Mutating a nanobody against the S4 domain of tyrosine--tRNA ligase

Target, the S4 RNA-binding domain of Chlamydia muridarum tyrosine--tRNA ligase: KRWLDVVVQLGFCSSKGEARRLIQQRGLYVNQEPLIDEQSVLDGTYLCFDRYILLSQGKKKKQVIDLN

Starting binder, a 125-residue nanobody (VHH): EVQLVESGGGLVQPGGSLRLSCAASGFTDPFYIMSWVRQAPGKGLEWIGRIITPFDPDYNPSLKSLVTISRDNSKNTLYLQMNSLRAEDTATYYCAKDRLNYIVDEGSTDNIDYWGQGTTVTVSS

Co-folded model of the target and the binder:
Amino acid sequence: KRWLDVVVQLGFCSSKGEARRLIQQRGLYVNQEPLIDEQSVLDGTYLCFDRYILLSQGKKKKQVIDLN
Amino acid sequence: EVQLVESGGGLVQPGGSLRLSCAASGFTDPFYIMSWVRQAPGKGLEWIGRIITPFDPDYNPSLKSLVTISRDNSKNTLYLQMNSLRAEDTATYYCAKDRLNYIVDEGSTDNIDYWGQGTTVTVSS
Repeated sequence: KRWLDVVVQLGFCSSKGEARRLIQQRGLYVNQEPLIDEQSVLDGTYLCFDRYILLSQGKKKKQVIDLN
Repeated sequence: EVQLVESGGGLVQPGGSLRLSCAASGFTDPFYIMSWVRQAPGKGLEWIGRIITPFDPDYNPSLKSLVTISRDNSKNTLYLQMNSLRAEDTATYYCAKDRLNYIVDEGSTDNIDYWGQGTTVTVSS
């Protein structure tokens, strides 16, 4: 599943348009690294301690994803 | 049970430096959120900074040049380094732990579950 779809499903972004703009502006961070490619997908390589992922919008808004 | 114990407070001259410690215990999850928060006499809480392990800390922009948060995983200890201290930095300094699985707004203390008892720093001639 693409990251832009994931962030809308989680309610982190309100729409795919918002998510796409955020990625294009380098404002969406996964584990404190900006997403560059709006086609990038969530996979196991993002897991911290096999369980957690940190989403950020800049420095102000953060959300922990707990995959357990 | 989660326990947070601050230490390292005391009297320091203006312009001086001080390192506070927070000994943490009672949790096993290596992914956690902790903050330093201070309260000057007669004032409200002021958030200093937050660390979300394993990532780099975030800071209150107004304090960013004066403080550094770090940790020693081998001692399960969080540190607050403070430099160029002024009388206005006189406060009780608290170590705190936030809940997981929520949206963390920068500077918010609303999701803090556990507080230490605090350590007092007095900056005076």

The site lay across the target strands Tyr52 to Leu54 and Lys60 to Val64, together with neighbouring loops. Target Cys48, Phe49, Tyr52, Leu54 and Val64 formed a largely hydrophobic patch, with polar Asn31 and Gln32 at its rim, while target Lys59 to Lys62 supplied a run of positive charge. The binder covered the patch with Pro30 and Phe31 from its first binding loop, CDR1, and Ile52, Pro54 and Phe55 from CDR2. In CDR3, binder Val104 and Glu106 paired backbone to backbone with target Lys62 and Lys60.

Residues are numbered sequentially along each chain, without an antibody numbering scheme. Every structure and effect described here came from computational prediction rather than measurement. Each trial was compared with the template, meaning the best design up to that point.

Once p.Phe55Trp/p.Asn101Leu was introduced in trial 1, the predicted interaction weakened. In the template, binder Phe55 rested against target Asn31, Gln32, Cys48 and Leu54, while Asn101 in CDR3 only grazed target Val64 and Asp66. The variant could not be placed reliably, so contacts could not show which mutation was responsible. The starting design remained the template.

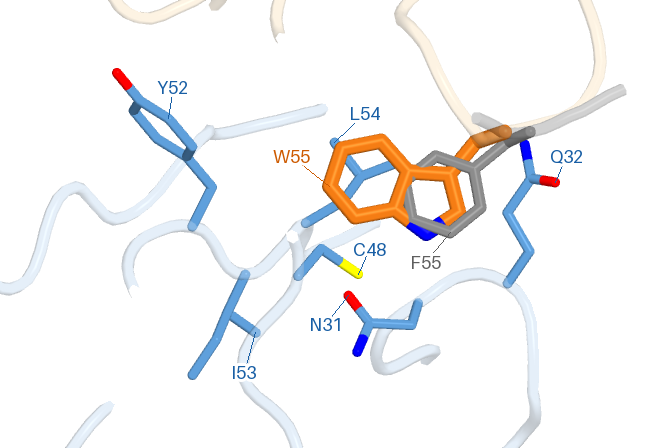
Binder p.Phe55Trp near target Asn31, Gln32, Cys48 and Leu54, with the old side chain gray, the new one orange and target residues blue. Throughout, dashed lines are the polar contacts of just the one model drawn; only those that persist from model to model count as bonds in the text.

In trial 2, p.Phe55Lys/p.Asn101Pro was predicted to weaken binding greatly. Again no dependable binding geometry emerged. Lysine would bring a charge where the binder's aromatic ring had met target Cys48 and Leu54, and proline would restrict the CDR3 backbone. Either might have contributed, and neither was kept.

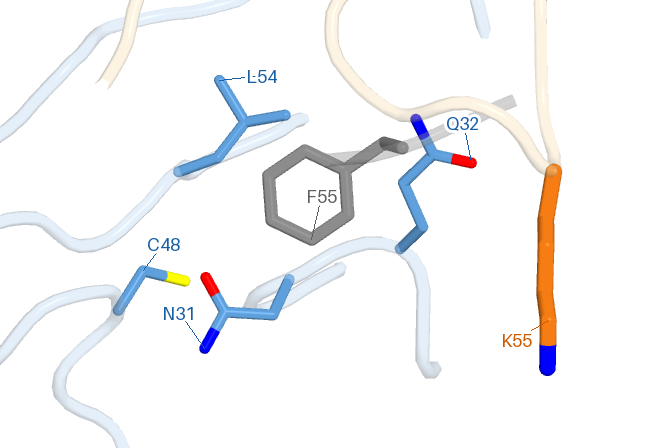
Binder p.Phe55Lys, laid onto the template's pose, with target Asn31, Gln32, Cys48 and Leu54.

In predicted binding, the p.Phe31Val/p.Phe55Trp variant of trial 3 was improved, and it became the template. Binder Val31 kept the contacts with target Phe49, Tyr52 and Val64 but gave up Cys48. Binder Trp55 retained all of phenylalanine's partners and also reached target Ile53, while binder Asp56 gained a backbone hydrogen bond to target Gln32. The broader indole ring plausibly covered the patch more fully. Yet Trp55 had also appeared in trial 1, so its companion mattered: Leu101 may have hurt there, Val31 may have helped here, or both.

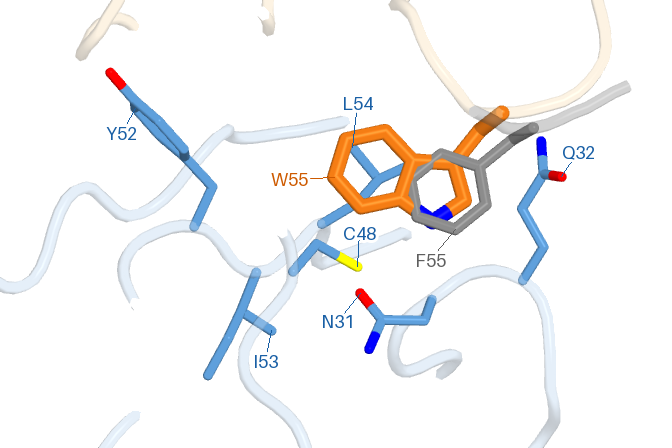
Binder p.Phe55Trp with target Asn31, Gln32, Cys48, Tyr52, Ile53 and Leu54.

The p.Pro30Gly variant of trial 4, set against the template, was a weaker predicted binder and was dropped. Binder Pro30 had lain against target Phe49 and Tyr52, whereas glycine scarcely reached Phe49. Proline offers aromatic rings a nonpolar surface and also stiffens a loop, so glycine probably sacrificed both packing and shape.

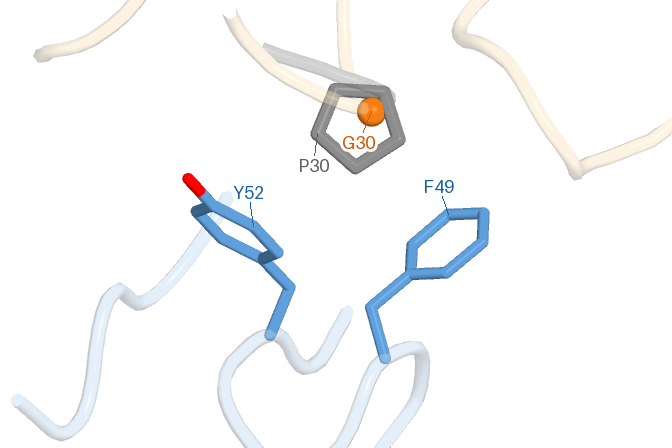
Binder p.Pro30Gly with target Phe49 and Tyr52.

Per the model, p.Trp55His/p.Asp56Asn in trial 5 severely impaired recognition of the target, and the template stood. Binder Trp55 had spanned the patch and its rim, with Asp56 bonded to target Gln32, but the variant's placement was too uncertain to interpret. Exchanging indole for a smaller, more polar ring was a plausible cause, though it was not tested alone.

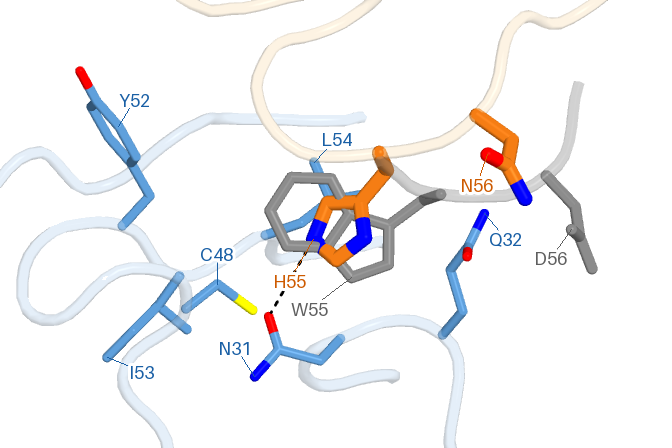
Binder p.Trp55His/p.Asp56Asn with target Asn31, Gln32, Cys48, Ile53 and Leu54.

Computationally, the binder carrying p.Asp56His/p.Tyr102Gly in trial 6 bound more favorably than the template, and both mutations were carried forward. Binder His56 preserved the backbone hydrogen bond to target Gln32. Binder Gly102, like the tyrosine before it, only brushed target Lys62 and Gln63, and now Val64 as well. These nearly unchanged contacts did not explain the gain, and neither mutation could be credited separately.

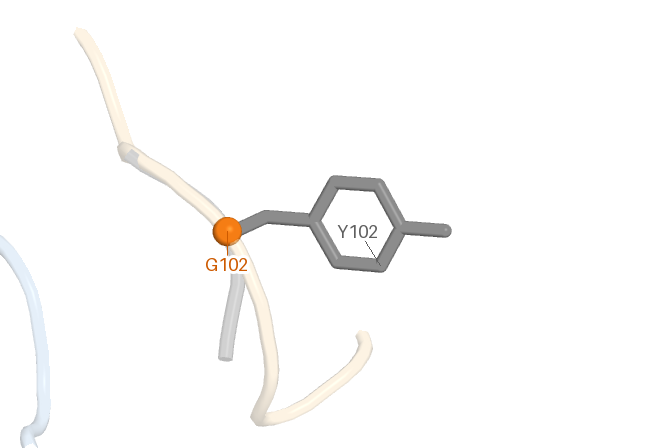
Binder p.Tyr102Gly, with no target residue close enough to be drawn.

With p.Glu106Tyr introduced in trial 7, the predicted interaction persisted much as before, so the template kept Glu106. Both binder residues lay along target Lys59 and Lys60 and made the same backbone hydrogen bond with Lys60. Despite the nearby lysines, this position seemed to work through its main chain more than its charge.

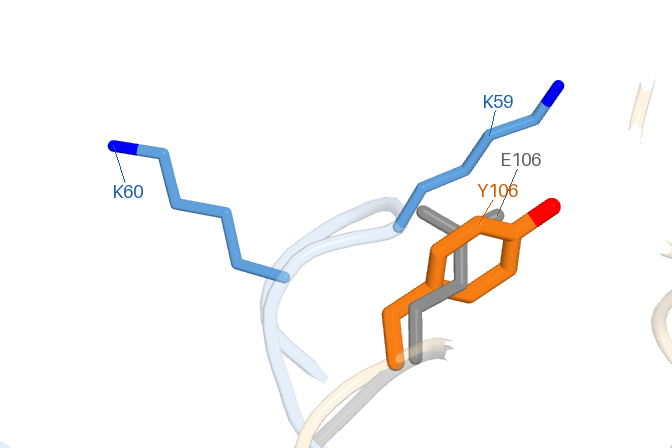
Binder p.Glu106Tyr with target Lys59 and Lys60.

In trial 8, p.Asp105Tyr was predicted to strengthen binding and joined the template. Binder Asp105 had made only glancing contact with target Lys60 and Lys61, whereas tyrosine settled against Lys61. An acid might look like the natural partner for lysine, but lysine also has a long hydrocarbon stem. Laying a ring against that side chain probably offered more than a poorly engaged opposite charge.

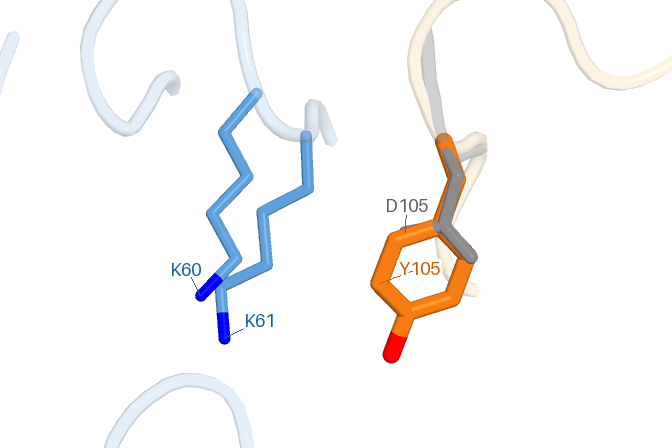
Binder p.Asp105Tyr with target Lys60 and Lys61.

For the p.Leu100Ser/p.Tyr105Glu variant of trial 9, modelled binding was impaired, and the pair was discarded. Binder Leu100 had leaned on target Val64, which serine hardly reached. Binder Glu105 lost the ring's packing with target Lys61 and merely skirted Lys60 and Lys61. Both mutations removed nonpolar contact, so either could have accounted for the decline.

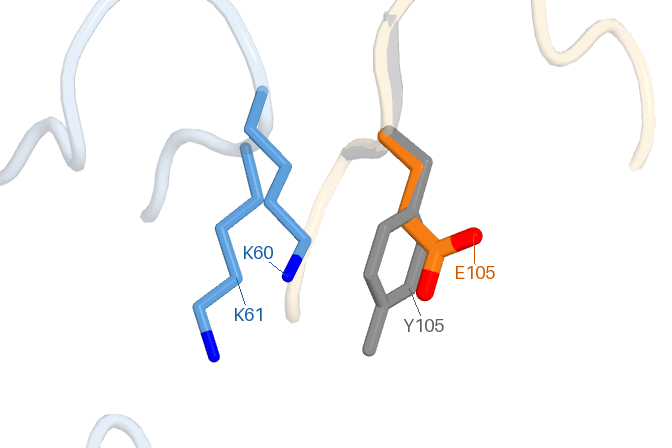
Binder p.Tyr105Glu with target Lys60 and Lys61.

Set against the template, the p.Asp29Glu variant of trial 10 was predicted to be a roughly equivalent binder and was not adopted. Binder Asp29 had hydrogen-bonded to target Tyr52, while the longer glutamate only grazed it. That bond apparently contributed little, a reminder that a visible contact need not be an important one.

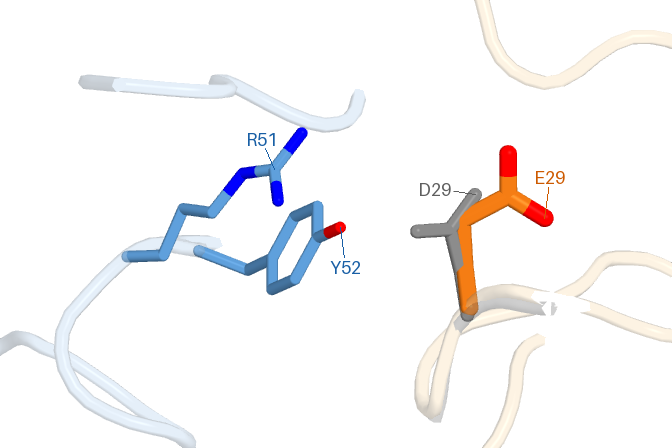
Binder p.Asp29Glu with target Arg51 and Tyr52.

According to the model, p.Pro30Ser/p.Pro54Gly in trial 11 greatly impaired recognition, so both prolines stayed. Each had pressed against target Phe49, with binder Pro30 also meeting target Tyr52, and their replacements made only faint contact. Binder Val31 also lost target Val64, and binder Ile52 shifted from target Lys62 to Leu54 and Val64. Loosening two loops around the same aromatic residue probably disturbed the wider fit.

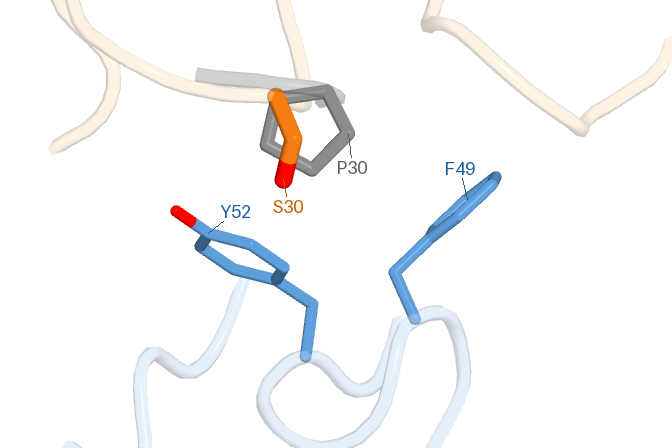
Binder p.Pro30Ser with target Phe49 and Tyr52.

The binder carrying p.Gly102Val/p.Ile103Ser in trial 12 was computed to bind less favorably than the template and was set aside. Binder position 102 remained marginal to the interface. Binder Ile103 had fitted against target Phe12, Lys61 and Gln63; serine kept Lys61 and hydrogen-bonded to Gln63 but lost Phe12. The new bond may not have repaid the lost hydrophobic contact, although Val102 could also have constrained the loop.

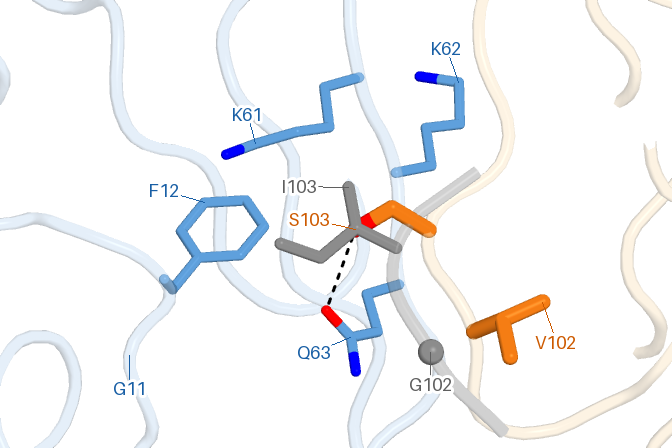
Binder p.Gly102Val/p.Ile103Ser with target Phe12, Lys61, Lys62 and Gln63.

Once p.Trp55Ser/p.His56Gln was introduced in trial 13, the modelled interaction weakened sharply, leaving the template in place. Binder Ser55 offered a hydrogen bond to target Gln32 instead of tryptophan's broad packing, and binder Gln56 lost histidine's packing and backbone bond there. Binder Pro30 and Val31 also came away from target Phe49, suggesting that this part of CDR2 helped to seat CDR1.

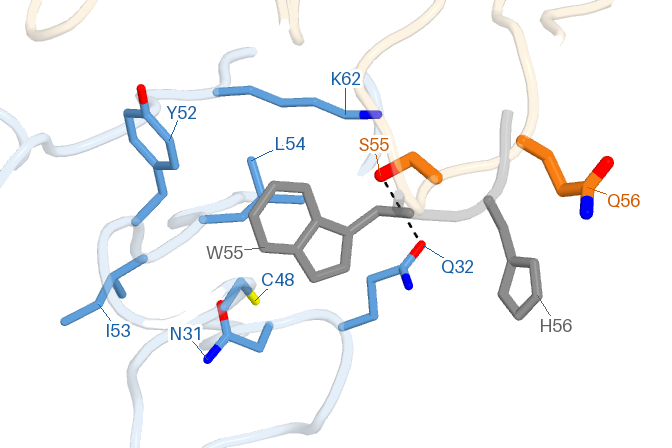
Binder p.Trp55Ser/p.His56Gln with target Asn31, Gln32, Cys48, Ile53 and Leu54.

In trial 14, p.Pro54Leu/p.Trp55Val was predicted to weaken binding and was not retained. The binder's new leucine lacked proline's contact with target Phe49, and binder Val55 kept only target Gln32 among tryptophan's partners. A new salt bridge from binder Asp29 to target Arg51 came with a like-charge approach to target Asp66. Both replacements were hydrophobic, so size and shape seemed to matter too.

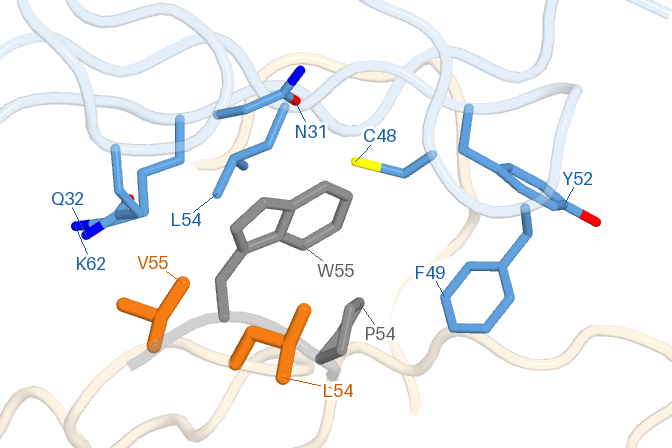
Binder p.Pro54Leu/p.Trp55Val with target Asn31, Gln32, Cys48, Phe49 and Leu54.

In predicted binding, the p.Val31Trp/p.His56Ala variant of trial 15 was heavily impaired, and it was dropped. Binder Val31 had nestled among target Phe49, Tyr52 and Val64, but tryptophan found no lasting contact. Binder Ala56 lost the packing and backbone bond with target Gln32. Since both phenylalanine and valine had made contact from binder position 31, tryptophan may have exceeded the available room, though its effect was not isolated.

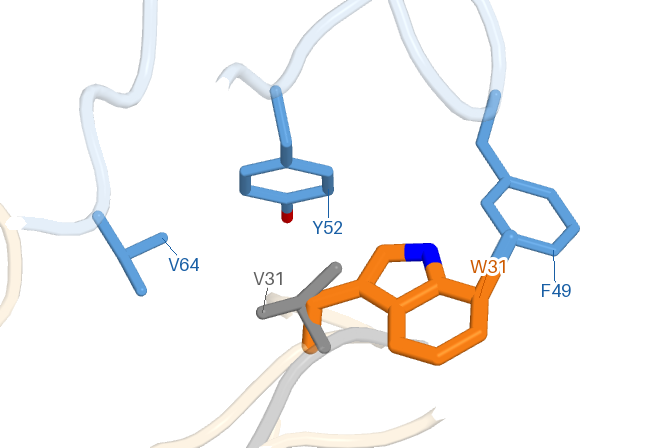
Binder p.Val31Trp with target Phe49, Tyr52 and Val64.

The p.Asn111Gly variant of trial 16 was modelled as about equal to the template, which stayed as it was. Neither residue at this binder CDR3 position engaged the target consistently, so there was probably little to gain or lose.

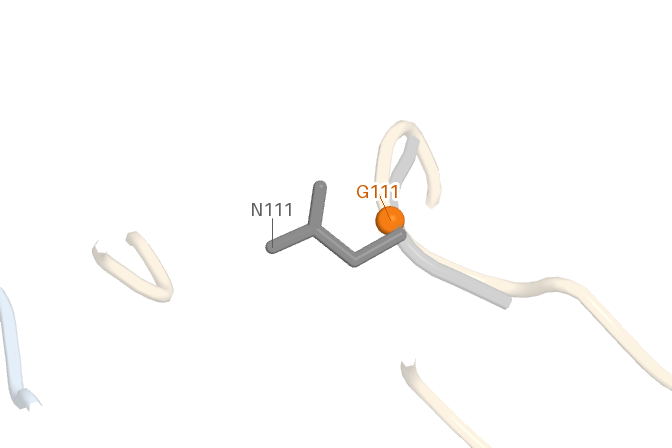
Binder p.Asn111Gly, with no target residue near enough to be drawn.

Per the model, p.Glu106Gln in trial 17 probably left recognition intact, and glutamate was retained. Binder Gln106 preserved the packing with target Lys59 and Lys60 and the backbone bond to Lys60. Glutamine removes the charge while keeping nearly the same shape, so this supported the reading of trial 7.

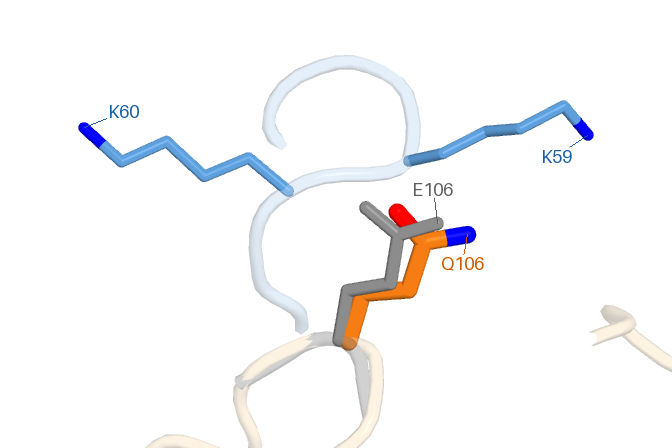
Binder p.Glu106Gln with target Lys59 and Lys60.

Computationally, the binder carrying p.His56Glu/p.Tyr105Glu in trial 18 bound unfavorably compared with the template and was not kept. Binder Glu56 held the backbone bond to target Gln32 but lost histidine's packing, and binder Glu105 again made little contact with target Lys61. This fitted a preference for rings over acids at these positions, although only trial 8 had changed either one alone.

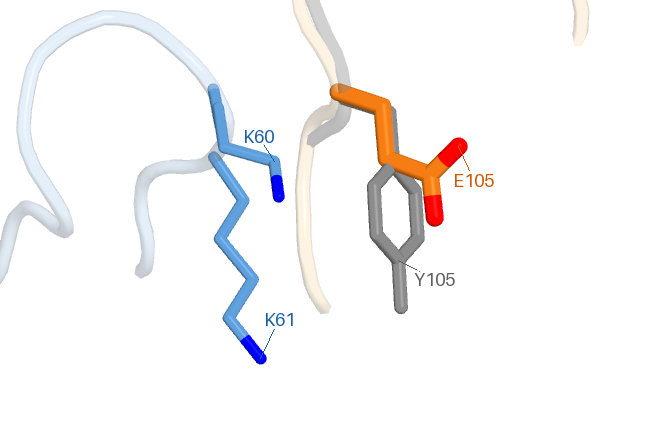
Binder p.Tyr105Glu with target Lys60 and Lys61.

The best design overall was the template from trial 8, carrying p.Phe31Val/p.Phe55Trp/p.Asp56His/p.Tyr102Gly/p.Asp105Tyr. It ranked far above the start in predicted binding, and its interface was modelled with confidence.

Its sequence: EVQLVESGGGLVQPGGSLRLSCAASGFTDPVYIMSWVRQAPGKGLEWIGRIITPWHPDYNPSLKSLVTISRDNSKNTLYLQMNSLRAEDTATYYCAKDRLNGIVYEGSTDNIDYWGQGTTVTVSS

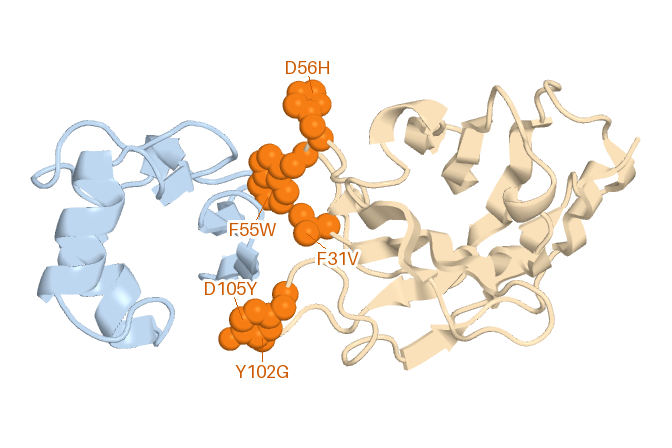
The whole final complex, with the target pale blue, the binder pale orange and side chains that differ from the start as orange spheres.

The predictions favored a binder that covered the hydrophobic patch with closely fitting shapes. Binder Trp55 stretched across target Asn31, Gln32, Cys48, Ile53 and Leu54, with binder His56 beside target Gln32. The binder's rigid Pro30 and Pro54 and compact Val31 gathered around target Phe49, and binder Leu100 covered target Val64. Along the lysine-rich strand, the predictions favored backbone pairing through binder positions 104 and 106, hydrophobic Ile103 near target Phe12, and an aromatic residue at 105 against target Lys61. Binder Asp58 kept a salt bridge to target Lys62, but its value was never tested.

Binder positions 29, 106 and 111 tolerated the replacements tried. The predictions disfavored losing the prolines, putting smaller or charged residues at 55, tryptophan at 31, serine at 100 or 103, and an acid at 105, with the caution that most of this evidence came from paired mutations. Even beside the target's lysines, they favored well-fitted packing over simply adding negative charge.